The starting design is a 113-residue nanobody that sits against loops of its target, an acetyltransferase. Residues are numbered sequentially along each chain, not by an antibody scheme.

Target: MIGDRSLLFNQVIIQEGTALGMECVVEDRARIGYGCVIGDRTRVVHGAYICDRVTIGADACVAGFVCDATVIGDRATVMGELVHEYTSPHLGWWGVDEEPPVVEADSVVGFGARVVGGVRIGPRSYVAAGAVVTKNVPSEHVVTGVNVHTPIGEWPGKRLSALIEHWTAPRPMR

Starting nanobody: DVQLQASGGGSVQAGGSLRLSCVASQNISRSTRIGWYRQVPGSQRERVALIAGDIVFYAGSVEGRFTISRDNAKNSIYLQMNNLKPEDSAVYYCRADIPPSYWGQGTQVTVSS

In silico complex, binder last:
Amino acid sequence: MIGDRSLLFNQVIIQEGTALGMECVVEDRARIGYGCVIGDRTRVVHGAYICDRVTIGADACVAGFVCDATVIGDRATVMGELVHEYTSPHLGWWGVDEEPPVVEADSVVGFGARVVGGVRIGPRSYVAAGAVVTKNVPSEHVVTGVNVHTPIGEWPGKRLSALIEHWTAPRPMR
Amino acid sequence: DVQLQASGGGSVQAGGSLRLSCVASQNISRSTRIGWYRQVPGSQRERVALIAGDIVFYAGSVEGRFTISRDNAKNSIYLQMNNLKPEDSAVYYCRADIPPSYWGQGTQVTVSS
């Protein structure tokens, strides 16, 4: 099912049982697996590979690789890779039944970042480009390198100022 | 295997309320997608509401009237149904989106005019 005014670009694949909300954009060569649910106004960026049973909220922006059963919250931006650990000795042919990553609302997973296994990225957190996350990230933290967590209020410089302003601004009534 | 048992159905007049409960046989991860579904005899099962983490989705026919919630301490998922209509009469099921998935027994909801 594809909601009203959603746009599908060239060479998109959307598998059975997947539902997209209204006003979504699915860009060139994106693939969305079986049984996914994607909220309104979400953008699936070109070349994204979304596996099976993934849940994505509204107003999100998702690229990269997203493993089975991943949960991505409203207004999240995911430009990295969300993967299982693959430690189960017998993977079912229906898909992987391991705990997936969870990216909570308003968080950013930067380009080339890798989030591995059943970890939670707490809301309003920023995973820097190329970071490796194998531990839960508390809300309002910056992650750099390999599991280096810094509270966002302690982060030096001005590069995150616009994002912080966005998080603290009143949301439009809709 | 995880077993899910729906309960809390009954008969109510139009405009009334019911609260359905779904109890899991074992702990279910907060991120696991769980749904409420309903079926009228002779029809396909209809998705009513989903919850995964903090994300919820509702069928258009129930949005604004139904609320899905989760109590992790009790391994329970709830469906609060307000302003019930005769069209809401069905057998209600809950199901976790974990391979392999099985349907448990449902609970009957009957809304009279």

The binder's CDR1 makes polar contacts with target G35, T55, E99 and E104. CDR2 lies across a largely nonpolar patch that includes target V37, G57 and V71, and CDR3 rests against target R53 and W94. All structures and binding effects here are computed, not measured. Each round mutates the parent, the best design so far.

## Round 1: R33Q

Binder R33 hydrogen-bonds to target T55 and the G35 backbone, and packs against R53. Which way would R33Q move binding?

Result: Sharply downward, by prediction. No reliable pose emerges, so it is unclear whether glutamine could remake these contacts in this parent.

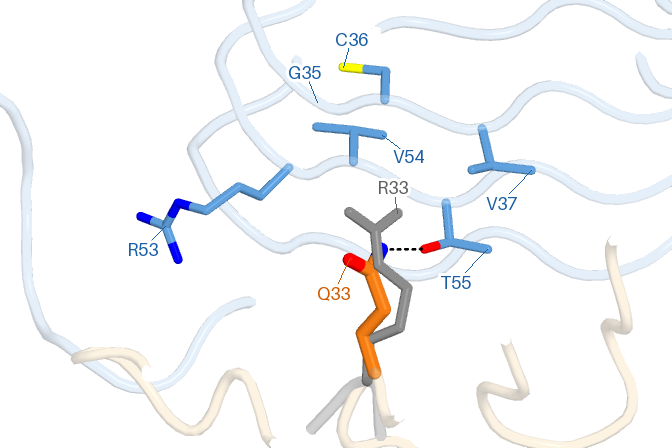
R33Q near target G35, R53 and T55, with the old side chain gray, the new one orange and target residues blue. Only one of the repeated predictions is pictured each time, with dashes for its possible hydrogen bonds; the text goes by what most predictions agree on, which may be fewer bonds.

## Round 2: R33Q+P100Y

Binder R33 again holds target G35, R53 and T55, while binder P100 only grazes target W94. Does R33Q+P100Y cost any binding?

Result: Yes, a large loss is predicted, again without a dependable pose. Tyrosine does not rescue R33Q, and its own effect is unknown.

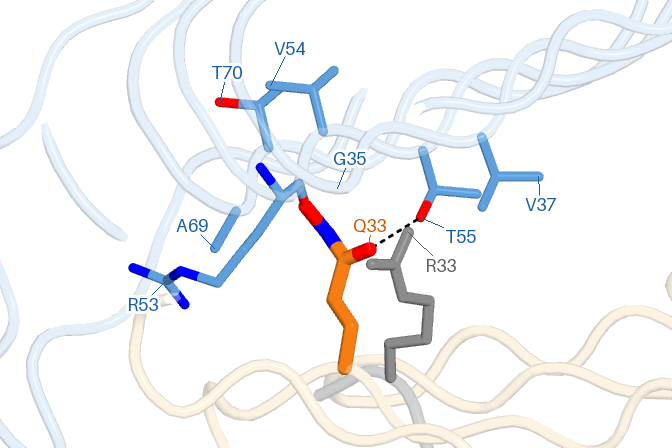
R33Q near target G35, R53 and T55.

## Round 3: F57Y+P99A

Binder F57 packs against target V37, G39 and T55, and binder P99 against target R53 and W94. Could F57Y+P99A weaken the interaction?

Result: Yes, it likely does. Y57 touches target A19 and V37, while A99 trades proline's packing for a backbone hydrogen bond with target D97. CDR1 loses its bonds to target E99 and E104, which may outweigh the new contacts. Either mutation could be responsible.

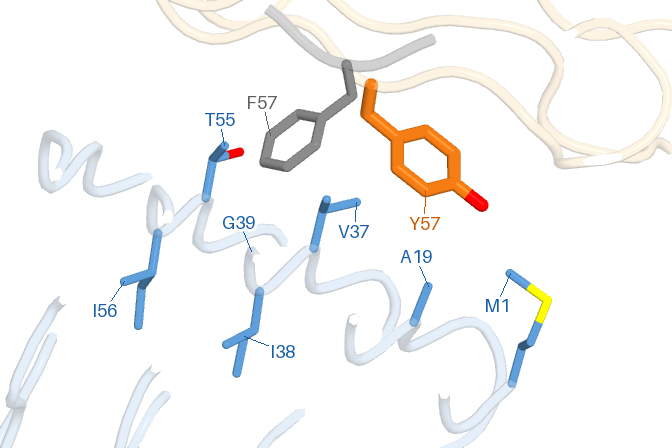
F57Y near target A19, V37, G39 and T55.

## Round 4: S29G+F57Y

Binder S29 hydrogen-bonds to target E99, and binder F57 covers target V37, G39 and T55. Is S29G+F57Y worth making?

Result: Probably not; predicted binding falls steeply and the pose is uncertain. Glycine removes a hydrogen-bonding hydroxyl and may loosen CDR1, but the tyrosine could also contribute.

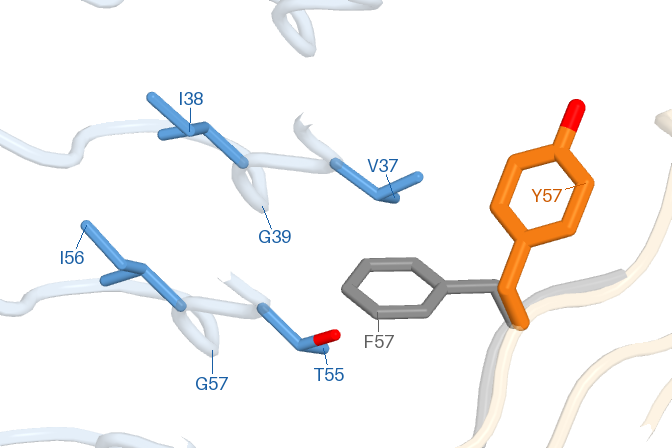
F57Y, laid onto the parent's pose, near target V37, G39 and T55.

## Round 5: I55L

Binder I55, in CDR2, packs against target T55, G57, V71 and G73. In what direction, if any, would I55L move binding?

Result: Upward, in the model. Leucine keeps those contacts and adds target I56, although binder S31, A52 and F57 give up some of theirs. Branching farther from the backbone may let it settle better into this patch. I55L joins the parent.

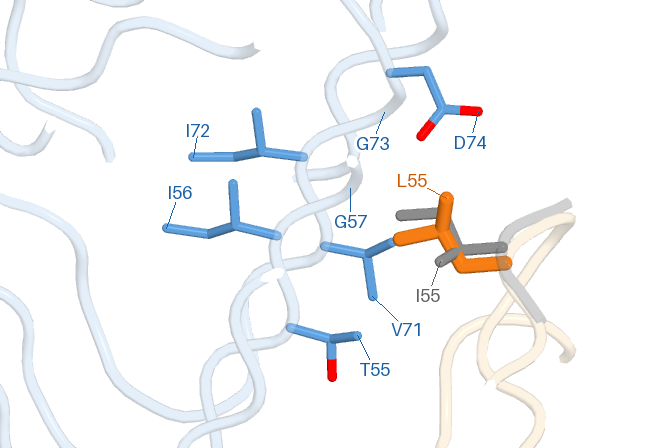
I55L near target T55, I56, G57, V71 and G73.

## Round 6: T32P

Binder T32, in CDR1, has no lasting contact with the target. Does T32P cost anything?

Result: Yes, much of the predicted binding is lost, along with a credible pose. Proline restricts the backbone and removes its amide hydrogen, which may misplace neighboring binder R33.

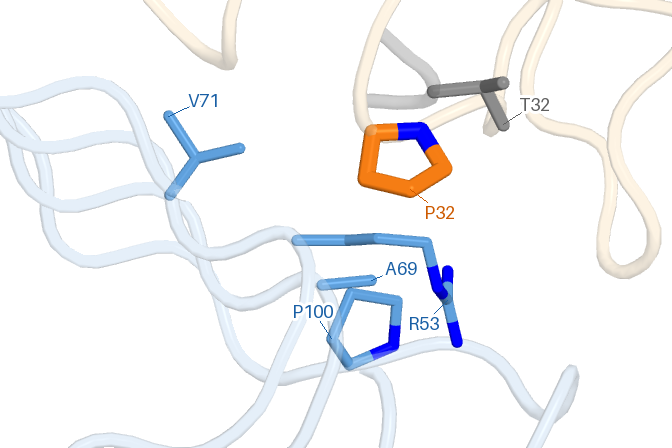
T32P, laid onto the parent's pose, near target R53, A69, V71 and P100.

## Round 7: A52Q+D97E

Binder A52 packs against target T55, and binder D97 against target R53. Could A52Q+D97E weaken the interaction?

Result: Yes, a large weakening is expected. Q52 hydrogen-bonds to target T55 and touches V71, but binder L55 loses target I56 and V71, and E97 makes no steady contact. Crowding by glutamine and the lost R53 contact are both plausible causes.

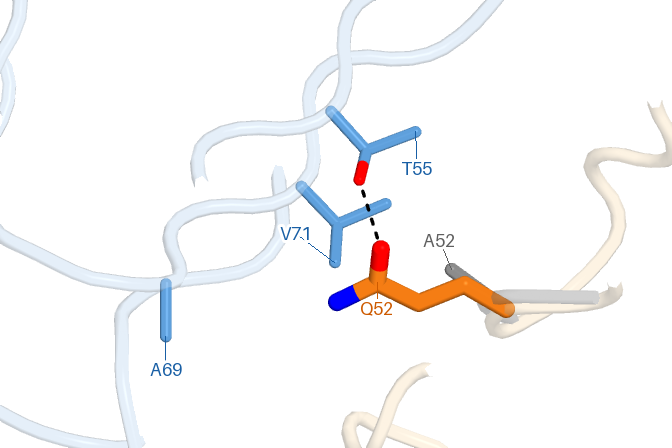
A52Q near target T55, A69 and V71.

## Round 8: R30S

Binder R30 forms a salt bridge with target E104. Is R30S worth trying?

Result: Probably not; a steep fall in binding is predicted, with no trustworthy pose. Serine is short and neutral, so losing the charge pair is a likely reason.

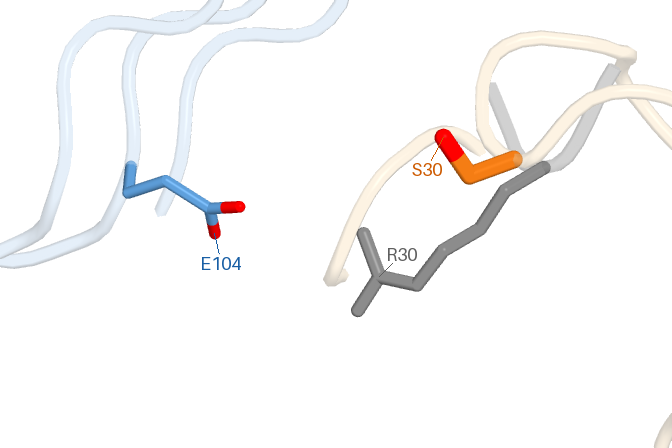
R30S, laid onto the parent's pose, near target E104.

## Round 9: R30Q

The parent still pairs binder R30 with target E104. Which way would the longer, neutral side chain of R30Q move binding?

Result: Far downward, by prediction. Q30 finds no stable partner, and a new hydrogen bond from binder R47 to the target G17 backbone does not compensate. Together with R30S, this suggests that polarity cannot replace arginine's charge and reach.

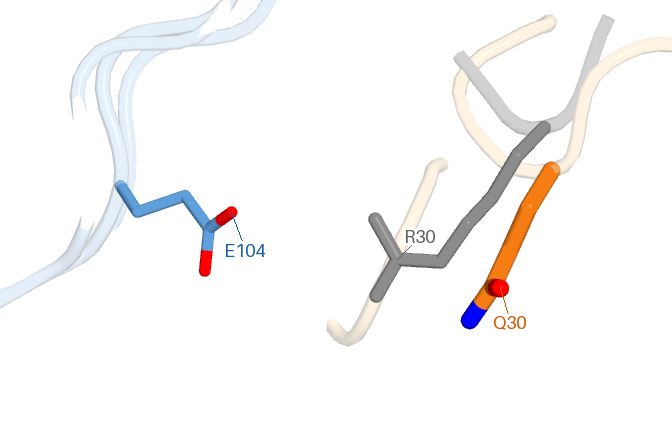
R30Q near target E104.

## Round 10: L55Y+I98H

Binder L55 fills the patch formed by target T55, I56, G57, V71 and G73, while binder I98 brushes target D97. Does L55Y+I98H cost binding?

Result: Yes, the computed loss is large and no clear pose is found. Tyrosine may be too bulky for the patch, though histidine's share cannot be separated.

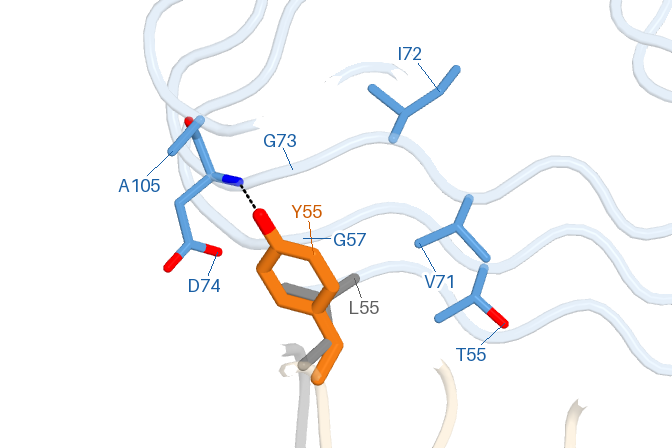
L55Y near target T55, G57, V71 and G73.

## Round 11: R33Q+P99R

Binder R33 hydrogen-bonds to target T55 and the G35 and V54 backbones. Both it and binder P99 pack against target R53. Could R33Q+P99R weaken the interaction?

Result: Unlikely; it is predicted to strengthen it. Q33 retains arginine's contacts and adds a hydrogen bond to the target R53 backbone, as suits an amide that both donates and accepts. R99 forms salt bridges with target D52 and D68 and packs against R53, W93 and W94, despite sharing R53's charge.

R33Q fared badly before, so context matters: P99R, the inherited L55 or both may make the difference. Both mutations carry forward.

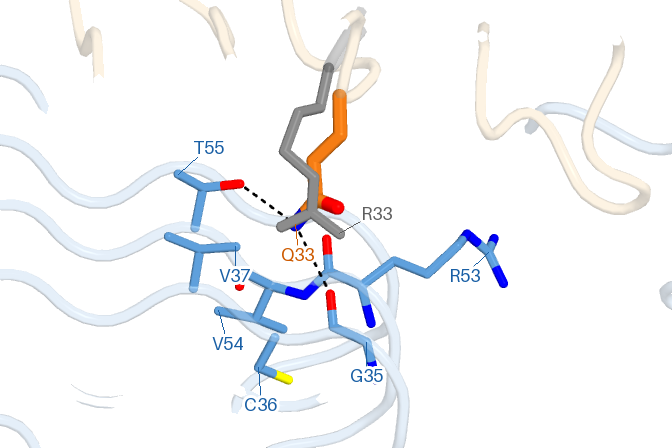
R33Q near target G35, R53, V54 and T55.

## Round 12: G53N

Binder G53, in CDR2, lightly touches target V71. Is G53N worth making?

Result: Probably not; binding is predicted to fall. N53 reaches target V102 and makes a backbone hydrogen bond with R120, but the pose shifts. Binder S29, Q33 and A52 lose contacts with target E99, R53 and T55, respectively. The original pose may leave no room for a side chain here.

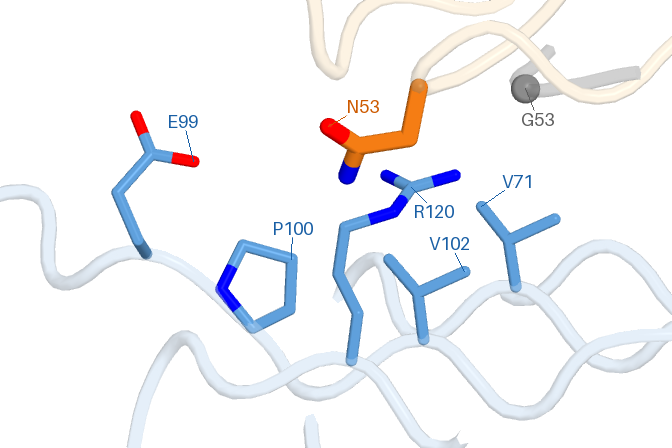
G53N near target V71, V102 and R120.

## Round 13: L55I

Binder L55 now packs against target T55, I56, G57 and V71. In what direction would L55I move binding?

Result: Strongly downward, in the model. Isoleucine touches target G73 but loses I56. This mirrors round 5 and suggests that leucine's shape matters, although so small a contact change hardly explains the size of the drop.

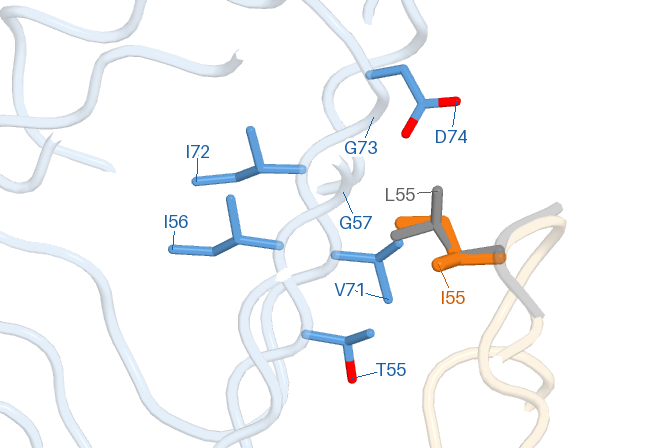
L55I near target T55, I56, G57, V71 and G73.

## Round 14: G53L

Binder G53 still makes only glancing contact with target V71. Does G53L cost any binding?

Result: Yes, a large loss is predicted. L53 packs against target V71, P100 and V102, but the binder shifts again, and its S29, S31 and A52 lose contacts. Polar and nonpolar replacements both move the pose, pointing to a need for glycine's small size or backbone freedom.

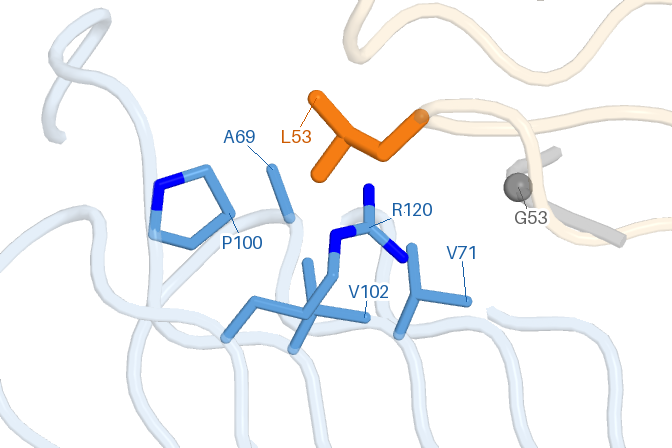
G53L near target V71, P100, V102 and R120.

## Round 15: F57Y+I98T

Binder F57 packs against target V37 and T55, and binder I98 against target D97. Could F57Y+I98T weaken the interaction?

Result: Yes, it likely weakens it greatly. Y57 touches target V37 and G39 and hydrogen-bonds to the I56 backbone, but leaves T55. T98 only skims target R53 and D97. Every tyrosine variant at binder position 57 has fared worse, making the hydroxyl suspect, though it was never tested alone.

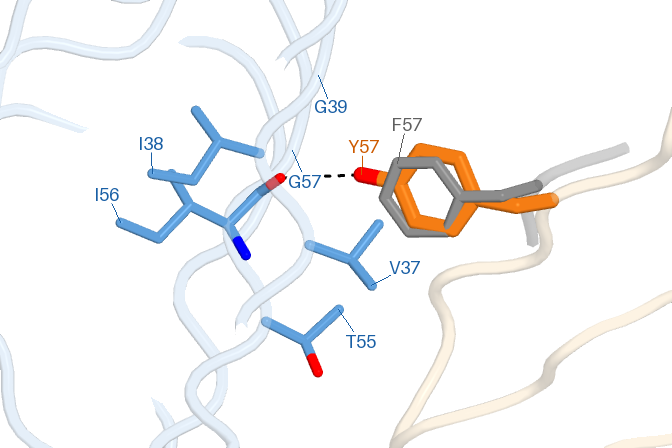
F57Y near target V37, G39, T55 and I56.

## Round 16: I98T+R99N

Binder I98 packs against target D97. Binder R99 bridges to target D52 and D68 and lies against R53, W93 and W94. Is I98T+R99N worth making?

Result: Probably, yes; a gain in binding is predicted. T98 merely grazes target R53, and N99 keeps only the packing against it. Removing a positive charge beside R53 may help, but the contacts do not readily explain the gain, and neither mutation is isolated. Both are kept.

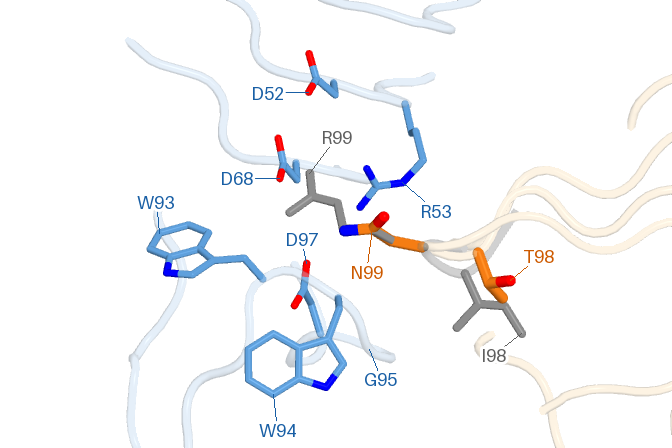
I98T+R99N near target D52, R53, D68, W94 and D97.

## What the target wants

The best design carries R33Q+I55L+I98T+P99N. It has a confidently modelled interface and is predicted to bind far better than the start.

Final nanobody: DVQLQASGGGSVQAGGSLRLSCVASQNISRSTQIGWYRQVPGSQRERVALIAGDLVFYAGSVEGRFTISRDNAKNSIYLQMNNLKPEDSAVYYCRADTNPSYWGQGTQVTVSS

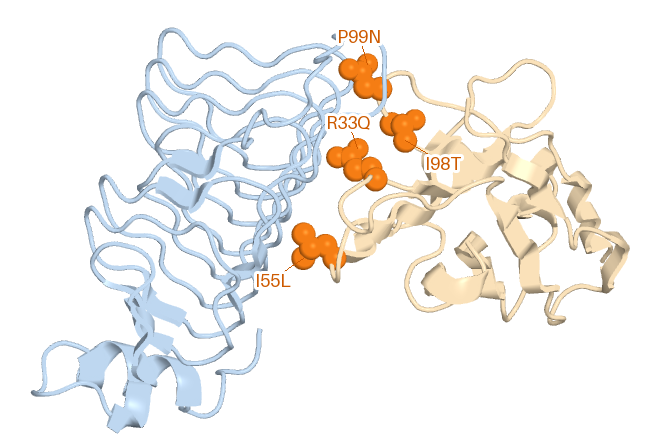
The final complex, with the target pale blue, the binder pale orange and side chains that differ from the start as orange spheres.

The predictions favor a nonpolar CDR2 face. Binder L55, the only gain traced to a single mutation, covers target T55, I56, G57, V71 and G73. Binder L50, A52 and F57 extend that packing over target V37 and T55, and position 53 does best as glycine.

In CDR1, the models favor hydrogen bonding from binder position 33 to target T55 and the nearby backbone, with glutamine succeeding only alongside L55 and a changed position 99. Binder S29 supplies a hydroxyl to target E99. R30 appears worth keeping, although its salt bridge to target E104 is absent from the final model. In CDR3, binder D97 and neutral N99 rest against target R53, and salt bridges from position 99 seem dispensable.

The predictions argue against proline at binder position 32, neutral replacements at 30, side chains at 53 and isoleucine at 55. Less certainly, since these came in pairs, they disfavor tyrosine at 55 or 57 and longer side chains at 52 or 97.